# Reshaping a nanobody interface on a SnoaL-like domain

## The surface and the starting design

The binder covered a patch of the target where three kinds of surface met. A helical stretch offered mostly charged side chains, among them Asp54, Glu57, Arg60 and Lys61. Beside it lay a loop with two exposed aromatics, Trp46 and Phe47, running into a strand at Ser48 and Ala49. Further strands contributed Val98, Arg103, Tyr105 and Glu129, with Asp99 in a loop at their edge. The target was a SnoaL-like domain-containing protein, and the binder was a nanobody, a single antibody domain that reaches its target mainly through three loops, CDR1, CDR2 and CDR3.

Target sequence: MDDRDEFLAWFGTTWQAAEAALHAGDAGPRLSTWSSIEPVTLFGAWFSASGVDDVREVFRKLGESFSDTATSTVELLAAEVSGDLAYTAHREITAAAVDGRPRSYVLRVTQVYRREEGTWKVVHRHGDEELSSTR

Starting nanobody: QVQLQESGGGLVQAGGSLRLSCAASGSNLLIYRMGWYRQAPGKQRELVAHSDELRRTNYADSVKGRFTISRDNAKNTVYLQMNSLKPEDTAVYYCNAEGRRPMGPLEDYWGQGTQVTVSS

Structure prediction before any mutation:
């Protein structure tokens, strides 16, 4: 299995399961996908952080907000692997309860990953809310 | 849901120092933009010091080099170290936390304030 196939298998299983768990209120799997080796950075749609501890806190806070996942779908637009680095550009399409209220939203996301000890870890995430265009 | 409590104010002579504390409950301050503001009688509230969620700091020109904002994550507390105090620093000092929840409005929380009085 080449490096890109291995990465996509991990992204399509482990990472996507972690994303679904977050929106069901369990941040643990998503936290496990993040690197514990500095530097790590998050420019999130709602919270931003630099450093392992601050990123961990953002996801803990996000997990407290989400429940009752109805859908959690990823639309992959680009993925490349070069040695021990990978990136994705993707859309995250979510329907979940946010603070107990049903919400639907789409995030546009770039993530950068590093291979660490035989697995992939997120080292950078940039996401924003996709604007609702009426034009 | 975030509650902020300032402490450490008081009366001090010009040239002296004070350390203000802002303790938080209800949420962890790590991910919030934190600020200290002050309001003197008859004046508008003004920004004194700011620490964003990426730990970048900014200061009002009138306090640069004299005041320092810092965070203690273990105590969930933000500090304002105020050195070389001047009578014009006399004001009520307020702690502020600003952030945004998923799909929600901007969260904007204020403490009750602590009085700093600098005598000449």
């Amino acid at each position: 299995m080449d490096d890109r196939d291995e990465f996509l298998a991990w992204f399509g299983t482990t990472w996507q399961a972690a994303e679904a768990a977050l929106h069901a209120g369990d941040a643990g799997p998503r936290l496990s996908t993040w690197s514990s080796i500095e530097p790590v950075t998050l420019f999130g749609a709602w919270f931003s952080a630099s450093g392992v501890d601050d990123v961990r806190e953002v996801f803990r806070k996000l997990g407290e907000s989400f429940s009752d996942t109805a859908t959690s779908t990823v639309e992959l637009l680009a993925a490349e692997v070069s040695g021990d680095l990978a990136y994705t550009a993707h859309r995250e399409i979510t329907a979940a309860a946010v603070d107990g209220r049903p919400r639907s939203y789409v995030l546009r996301v770039t993530q950068v990953y590093r291979r660490e000890e035989g697995t992939w870890k997120v080292v950078h995430r940039h996401g924003d809310e996709e604007l609702s265009s009426t034009r | 849901q975030v509650q902020l409590q300032e402490s450490g104010g008081g009366l001090v002579q010009a040239g002296g120092s004070l350390r203000l504390s802002c303790a938080a409950s209800g949420s962890n301050l790590l991910i919030y933009r934190m600020g200290w503001y002050r309001q003197a009688p008859g004046k508008q509230r003004e920004l004194v010091a700011h620490s964003d969620e990426l730990r970048r700091t900014n200061y009002a020109d009138s306090v640069k080099g004299r005041f320092t904002i810092s965070r203690d994550n273990a105590k969930n507390t933000v500090y304002l170290q105020m050195n070389s105090l001047k009578p014009e620093d006399t004001a009520v000092y307020y702690c502020n936390a600003e952030g945004r929840r998923p799909m929600g409005p901007l969260e904007d929380y204020w403490g009750q304030g602590t009085q700093v009085t600098v005598s000449s």

Residues are numbered sequentially along each chain shown, not by an antibody scheme. All structures and scores here came from computer prediction; nothing was measured in a laboratory, so real binding remains unknown.

In the starting model, CDR1 placed Leu30 against the target's Glu57 and Ile31 against Phe47 and Lys61. CDR2 set Leu54 on Ser48 and Ala49, and paired Arg55 with Asp54 in a salt bridge. CDR3 did the most: Arg100 lay on Trp46 and bridged to Glu129, Arg101 bridged to Asp99, Pro102 touched Trp46 and Phe47, and Met103 sat among Trp46, Arg103 and Tyr105. Each mutant below was compared with the incumbent, the best-scoring design so far, and replaced it only by scoring higher.

## CDR3 at the aromatic loop

The first mutant carried P102V, in the middle of CDR3. Its predicted score fell far below the incumbent's, and the starting design stayed in place. Pro102 had rested on the target's Trp46 and Phe47. With valine there, the model no longer settled on a confident placement of the binder, so no replacement contacts could be read. Valine is also nonpolar, so loss of greasy character does not account for the drop; the loss of proline's rigid ring is a possible reason.

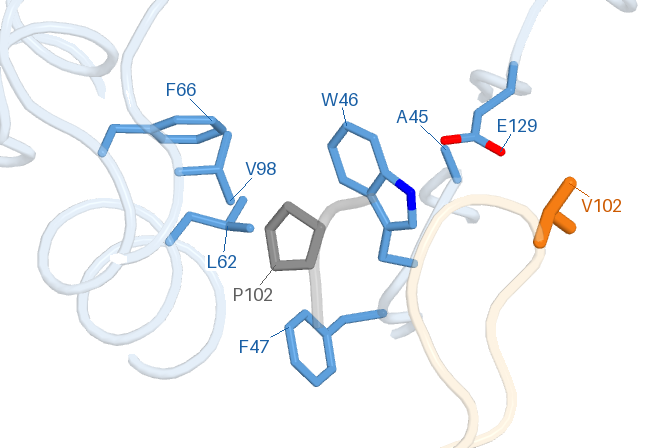
Close-up of P102V laid onto the earlier design's pose, with the old side chain in gray, the new one in orange, and target residues including Trp46, Phe47 and Leu62 in blue. In every panel, a dashed line is a polar contact in that particular model; the discussion ignores those that don't recur across predictions.

## CDR1 along the charged helix

The mutation I31K put a positive charge near the tip of CDR1. This mutant scored far below the incumbent, which was kept. Ile31 had packed against Phe47 and the side chain of Lys61 on the target. The lysine version had no confidently predicted pose. A likely reason is that lysine gave up a nonpolar contact with Phe47 and brought a second positive charge towards Lys61.

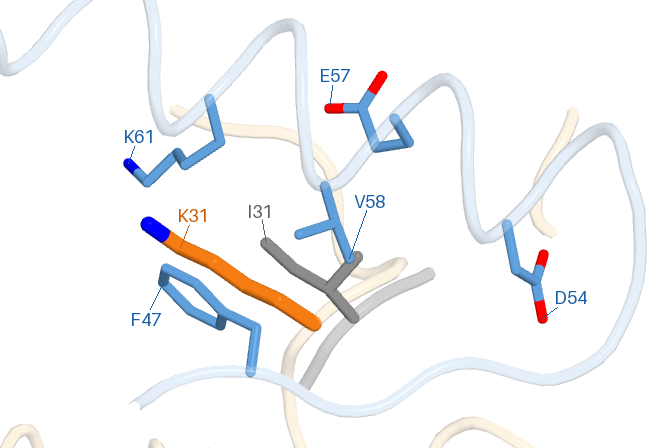
Close-up of I31K laid onto the earlier design's pose, with target residues Phe47, Asp54, Glu57, Val58 and Lys61.

Three positions earlier in the same loop, N28Y exchanged a small polar side chain for a large aromatic one. The mutant scored below the incumbent, though by less than the previous two, and was set aside. Asn28 had made only light contact with the target's Glu57 and Arg60, and the tyrosine mutant's placement was too uncertain to yield contacts of its own. The added bulk may have been hard to fit beside the helix.

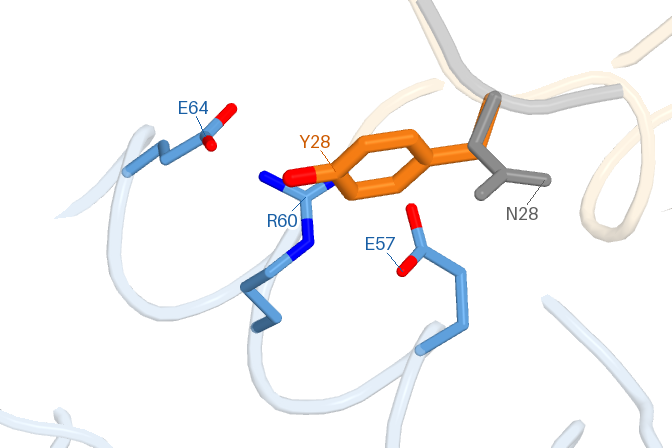
Close-up of N28Y laid onto the earlier design's pose, with target residues Glu57, Arg60 and Glu64.

## Between Trp46, Glu57 and the strands

R100E reversed the charge at the start of the CDR3 contact region. The mutant scored far below the incumbent, and the starting design still stood. Arg100 had combined two roles, lying on Trp46 and forming a salt bridge with the target's Glu129. The model offered no reliable pose for the glutamate version. Charge gives a plausible explanation: a glutamate here would have faced Glu129 with repulsion where there had been attraction.

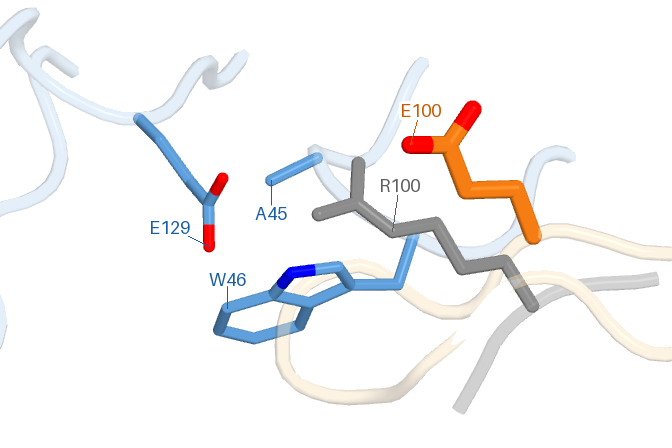
Close-up of R100E laid onto the earlier design's pose, with target residues Ala45, Trp46 and Glu129.

The next mutant joined two mutations, N28R + M103L, one in CDR1 and one in CDR3. It scored above the incumbent, so both were carried forward. Arg28 now packed on Glu57, while the light contact with Arg60 was gone. Leu103 kept Met103's contacts with Trp46, Arg103 and Tyr105 and added Val98. Elsewhere, the binder's Arg101 gained a hydrogen bond to Ser65. A nonpolar leucine suits a site lined by Trp46 and Val98, but with two mutations made at once, this result alone could not divide the credit.

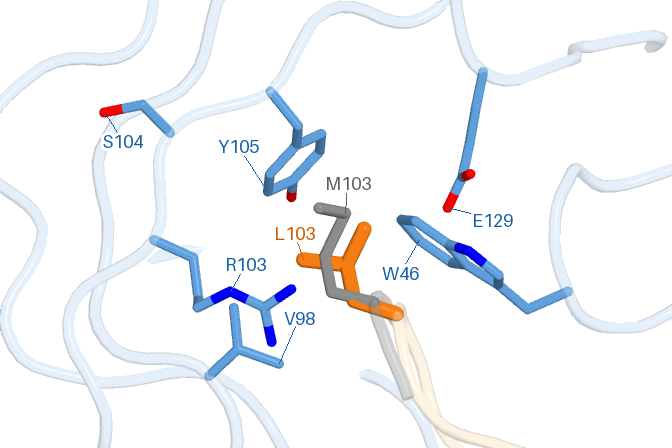
Close-up of M103L, with target residues including Trp46, Val98, Arg103 and Tyr105.

R28N then returned position 28 to its original asparagine while keeping Leu103. This mutant scored above the incumbent and replaced it. Arg28 had packed on the target's Glu57; Asn28 did so too and added a hydrogen bond to it. The new incumbent differed from the starting design only by M103L, which separated the earlier pair: the leucine by itself was predicted to help, and the arginine to hold the design back. Since arginine's charge should have suited Glu57, its greater size is one possible drawback.

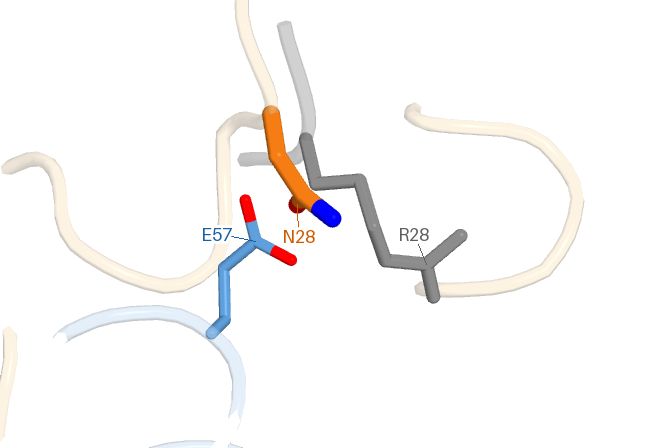
Close-up of R28N, with target residue Glu57.

L103I tested a side chain with the same atoms as leucine, arranged differently. The mutant scored far below the incumbent, and Leu103 was retained. Leucine had been packed among the target's Trp46, Val98, Arg103 and Tyr105, whereas the isoleucine version lacked a confident pose. Size and polarity are practically unchanged by this swap, so neither explains the result; isoleucine's branching closer to the backbone may have suited the site less well.

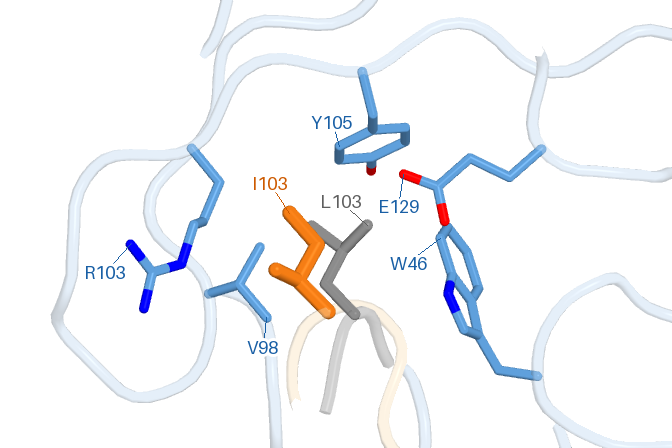
Close-up of L103I, with target residues including Trp46, Val98, Arg103 and Tyr105.

## CDR2 beside Ser48 and Asp54, and the middle of CDR3

In CDR2, E53Q removed a negative charge while almost preserving the side chain's size. The score dropped far below the incumbent's, and Glu53 stayed. Its one recorded contact was with the target's Ser48, and the mutant gave no dependable pose to compare. That single contact does not explain so large a predicted loss.

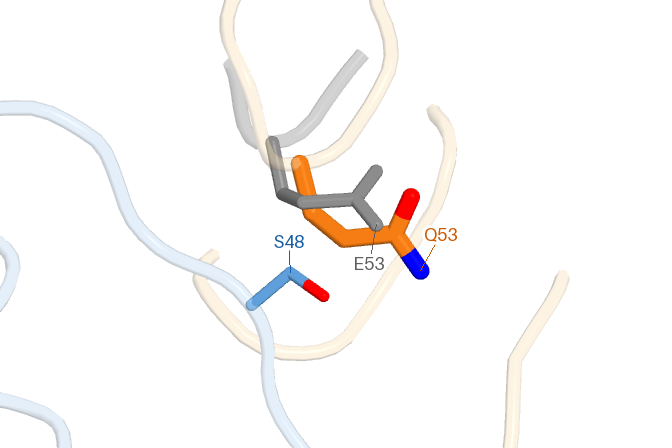
Close-up of E53Q, with target residue Ser48.

At the same position, E53Y introduced a large aromatic ring. This mutant also scored far below the incumbent and was not carried forward. Again the starting point was Glu53 against Ser48, and again no confident arrangement emerged. Glutamine and tyrosine differ greatly in size but both lack glutamate's charge, so the charge may matter here, although the contacts show no partner for it on the target.

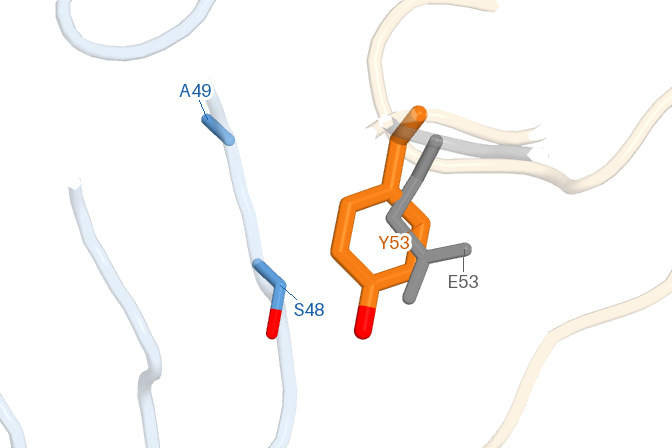
Close-up of E53Y laid onto the earlier design's pose, with target residues Ser48 and Ala49.

Back in CDR3, P102L placed a larger, flexible nonpolar side chain where proline had been. Its score was far below the incumbent's, so Pro102 remained. In the incumbent, the proline touched Ser65 as well as Trp46 and Phe47. No trustworthy pose was predicted for leucine. Like valine before it, leucine kept the nonpolar character but not the ring, which again points, tentatively, to proline's shape.

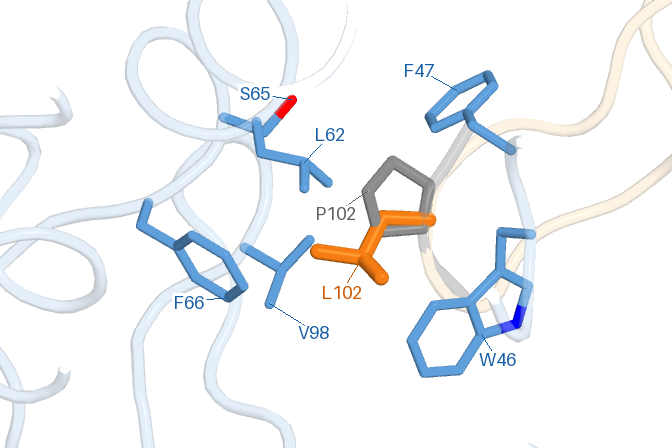
Close-up of P102L, with target residues including Trp46, Phe47, Leu62 and Ser65.

R55L took away the positive charge that CDR2 directed at the helix. The mutant scored far below the incumbent, and the arginine was kept. Arg55 had formed a salt bridge with the target's Asp54. The leucine mutant had no confident pose, and a nonpolar side chain could not have replaced that bridge; losing the charge pairing is the simplest inference.

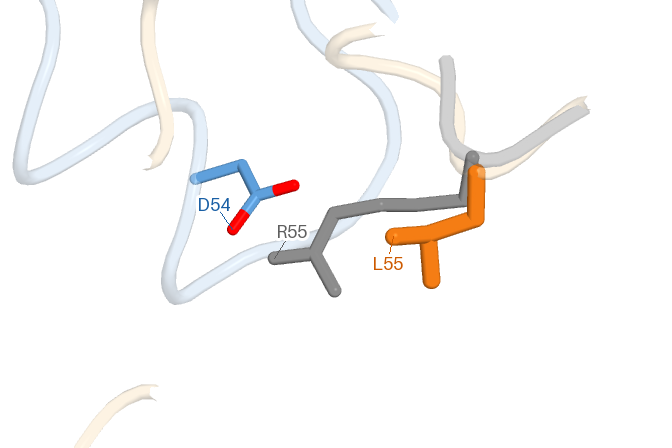
Close-up of R55L laid onto the earlier design's pose, with target residue Asp54.

## CDR1 at Arg60 and Lys61, and Pro102 again

S27D added a negative charge at the start of CDR1. The mutant scored far above the incumbent and took its place, so Asp27 joined Leu103 in the design. Ser27 had made a hydrogen bond to the target's Lys61. Asp27 instead formed salt bridges with both Arg60 and Lys61, though it also came close to the like-charged Glu57. Ile31 gained contact with Asp54, and Pro102 with Leu62. Attraction to two positive residues probably outweighed the repulsion from one negative one.

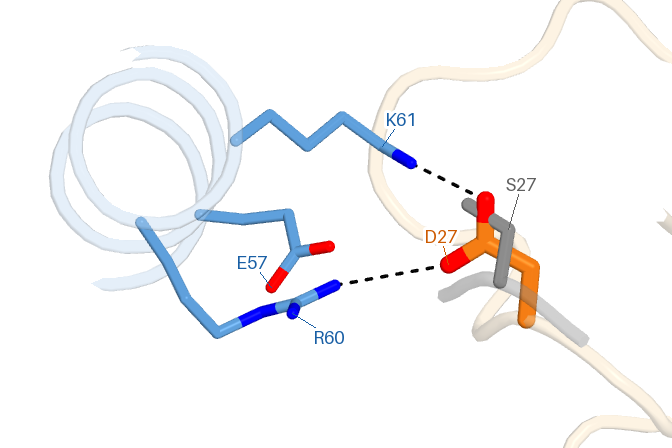
Close-up of S27D, with target residues Glu57, Arg60 and Lys61.

P102N tried a polar side chain in the middle of CDR3. It scored far below the incumbent, and proline was kept once more. Pro102 now lay against Trp46, Phe47, Leu62 and Ser65 on the target, and the asparagine mutant had no pose firm enough to interpret. Polarity may have hurt beside those aromatics, but valine and leucine had fared no better, so the shared loss of proline remains the broader explanation.

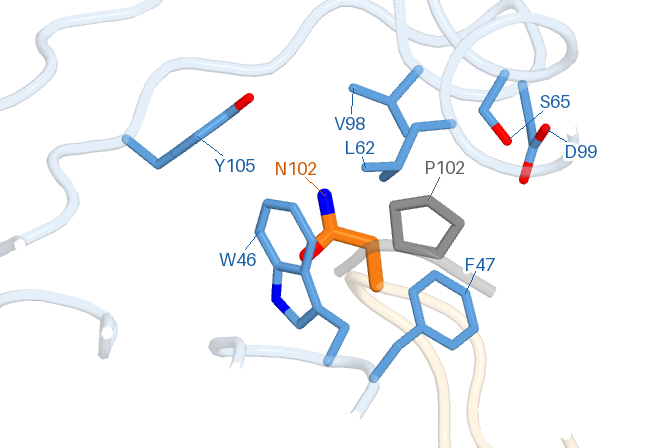
Close-up of P102N laid onto the earlier design's pose, with target residues including Trp46, Phe47, Leu62 and Ser65.

## CDR3 against the strands

R100Q + L103S changed two CDR3 contact residues together. The double mutant scored below the incumbent, and neither mutation was retained. Arg100 had packed on Trp46; Gln100 did the same and reached Phe47. Ser103 kept only Val98 of leucine's four contacts, losing Trp46, Arg103 and Tyr105, but made a hydrogen bond to Asp99. Leu30 gained contacts with Asp53 and Asp54, and the backbone of Pro102 a hydrogen bond to the target's Arg103. Against this, Arg101 lost its hydrogen bond to Ser65, and Pro102 its contact with Leu62. Serine's small, polar side chain probably filled the site poorly, but the pairing leaves each mutation's share unknown.

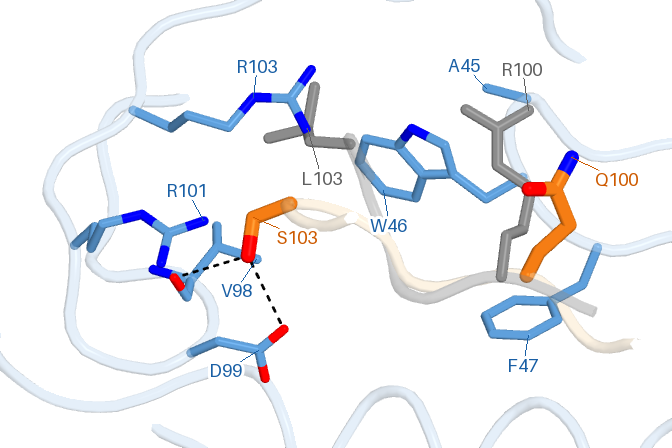
Close-up of L103S and R100Q, with target residues including Trp46, Phe47, Val98, Asp99 and Arg103.

L103F offered the same site a large aromatic side chain. Its score was level with the incumbent's, which therefore stayed. Phe103 touched the same four target residues as Leu103: Trp46, Val98, Arg103 and Tyr105. Around it, Leu30 gained Asp54, while Pro102 exchanged Leu62 for Val98. Both side chains are nonpolar and both kept the full set of contacts, which fits the near-equal predictions.

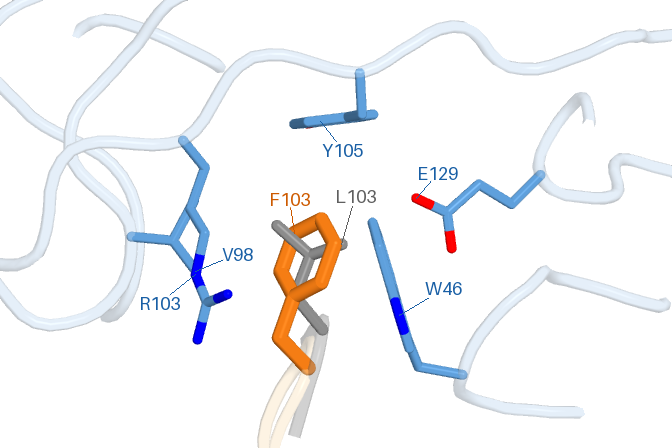
Close-up of L103F, with target residues including Trp46, Val98, Arg103 and Tyr105.

## CDR1 and CDR3 around the helix and loop

N28F brought an aromatic ring back to position 28, this time without tyrosine's hydroxyl. The mutant scored far below the incumbent, and Asn28 was kept. The asparagine had packed on Glu57, and no confident pose was found for phenylalanine. As with tyrosine, a bulky ring beside this charged part of the helix is the likeliest source of trouble.

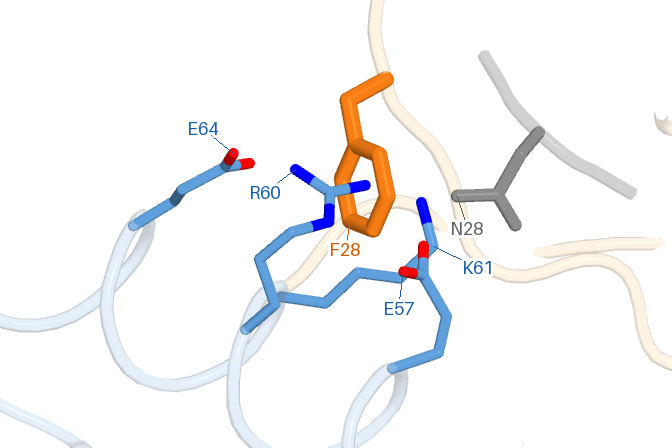
Close-up of N28F laid onto the earlier design's pose, with target residues Glu57, Arg60, Lys61 and Glu64.

I31F + P102Q enlarged a nonpolar residue in CDR1 and replaced the CDR3 proline with a polar one. The pair scored below the incumbent and was not adopted. Phe31 kept Ile31's contacts with the target's Phe47, Glu57, Val58 and Lys61 but lost Asp54, which Leu30 now touched. Gln102 held on to Trp46, Phe47 and Leu62, added Val98, and made a hydrogen bond to Ser65. Asn28, however, no longer packed on Glu57. The contacts were largely preserved, so they do not clearly explain the lower score, and neither mutation can be blamed alone.

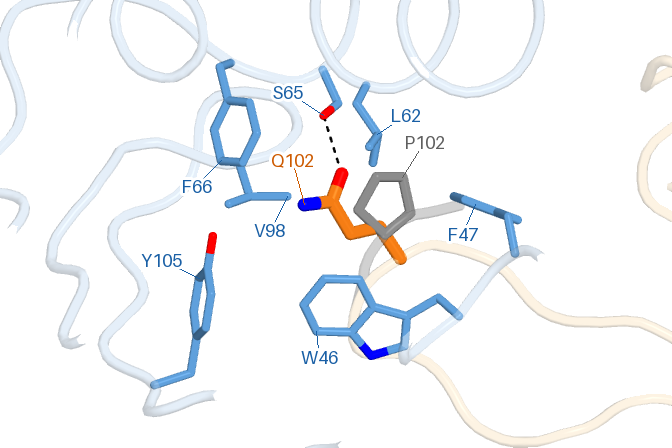
Close-up of P102Q, with target residues including Trp46, Phe47, Leu62, Ser65 and Val98.

The best design overall was thus the starting nanobody with S27D + M103L, predicted to score far above the original.

Final nanobody: QVQLQESGGGLVQAGGSLRLSCAASGDNLLIYRMGWYRQAPGKQRELVAHSDELRRTNYADSVKGRFTISRDNAKNTVYLQMNSLKPEDTAVYYCNAEGRRPLGPLEDYWGQGTQVTVSS

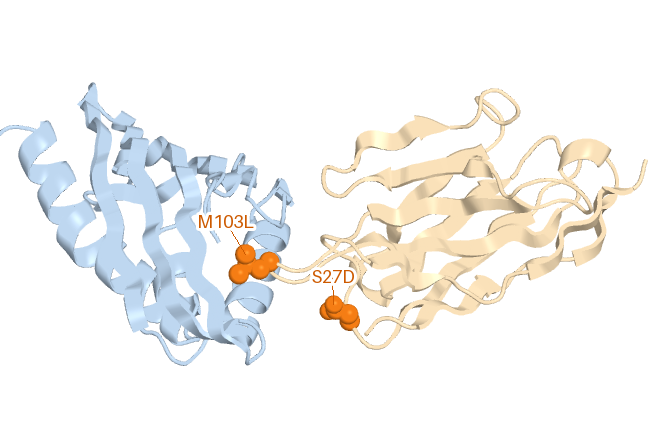
The whole final complex, with the target in pale blue, the binder in pale orange, and the side chains that differ from the start shown as orange spheres.

## What this surface wants from a binder

The predictions favor a binder that matches charges along the helix and fits nonpolar side chains around Trp46. At position 27, an aspartate serves Arg60 and Lys61 together. At position 55, an arginine answers Asp54, and the one nonpolar replacement tried scored far lower. Position 28, beside Glu57, favors a small polar asparagine: arginine was tolerated but scored lower, and aromatic rings are best avoided.

Position 31 calls for a nonpolar side chain against Phe47, and a lysine near Lys61 should be avoided. Isoleucine is the safest choice, since phenylalanine was tried only alongside another mutation. Position 103 needs a side chain that fills the space among Trp46, Val98, Arg103 and Tyr105. Leucine was predicted to improve on methionine and phenylalanine to equal leucine, but isoleucine scored far lower, so being nonpolar is not enough. Serine scored lower only as part of a pair.

Pro102 is best left alone. Valine, leucine and asparagine each scored far below it, and glutamine was part of a lower-scoring pair. Position 100 favors arginine, which lies on Trp46; glutamate, close to Glu129, is the change to avoid, while glutamine was never tested alone. Glu53 should also stay, although its contact with Ser48 does not show why. Arg101, never mutated, bridged to Asp99 in the final model and is a sensible residue to preserve.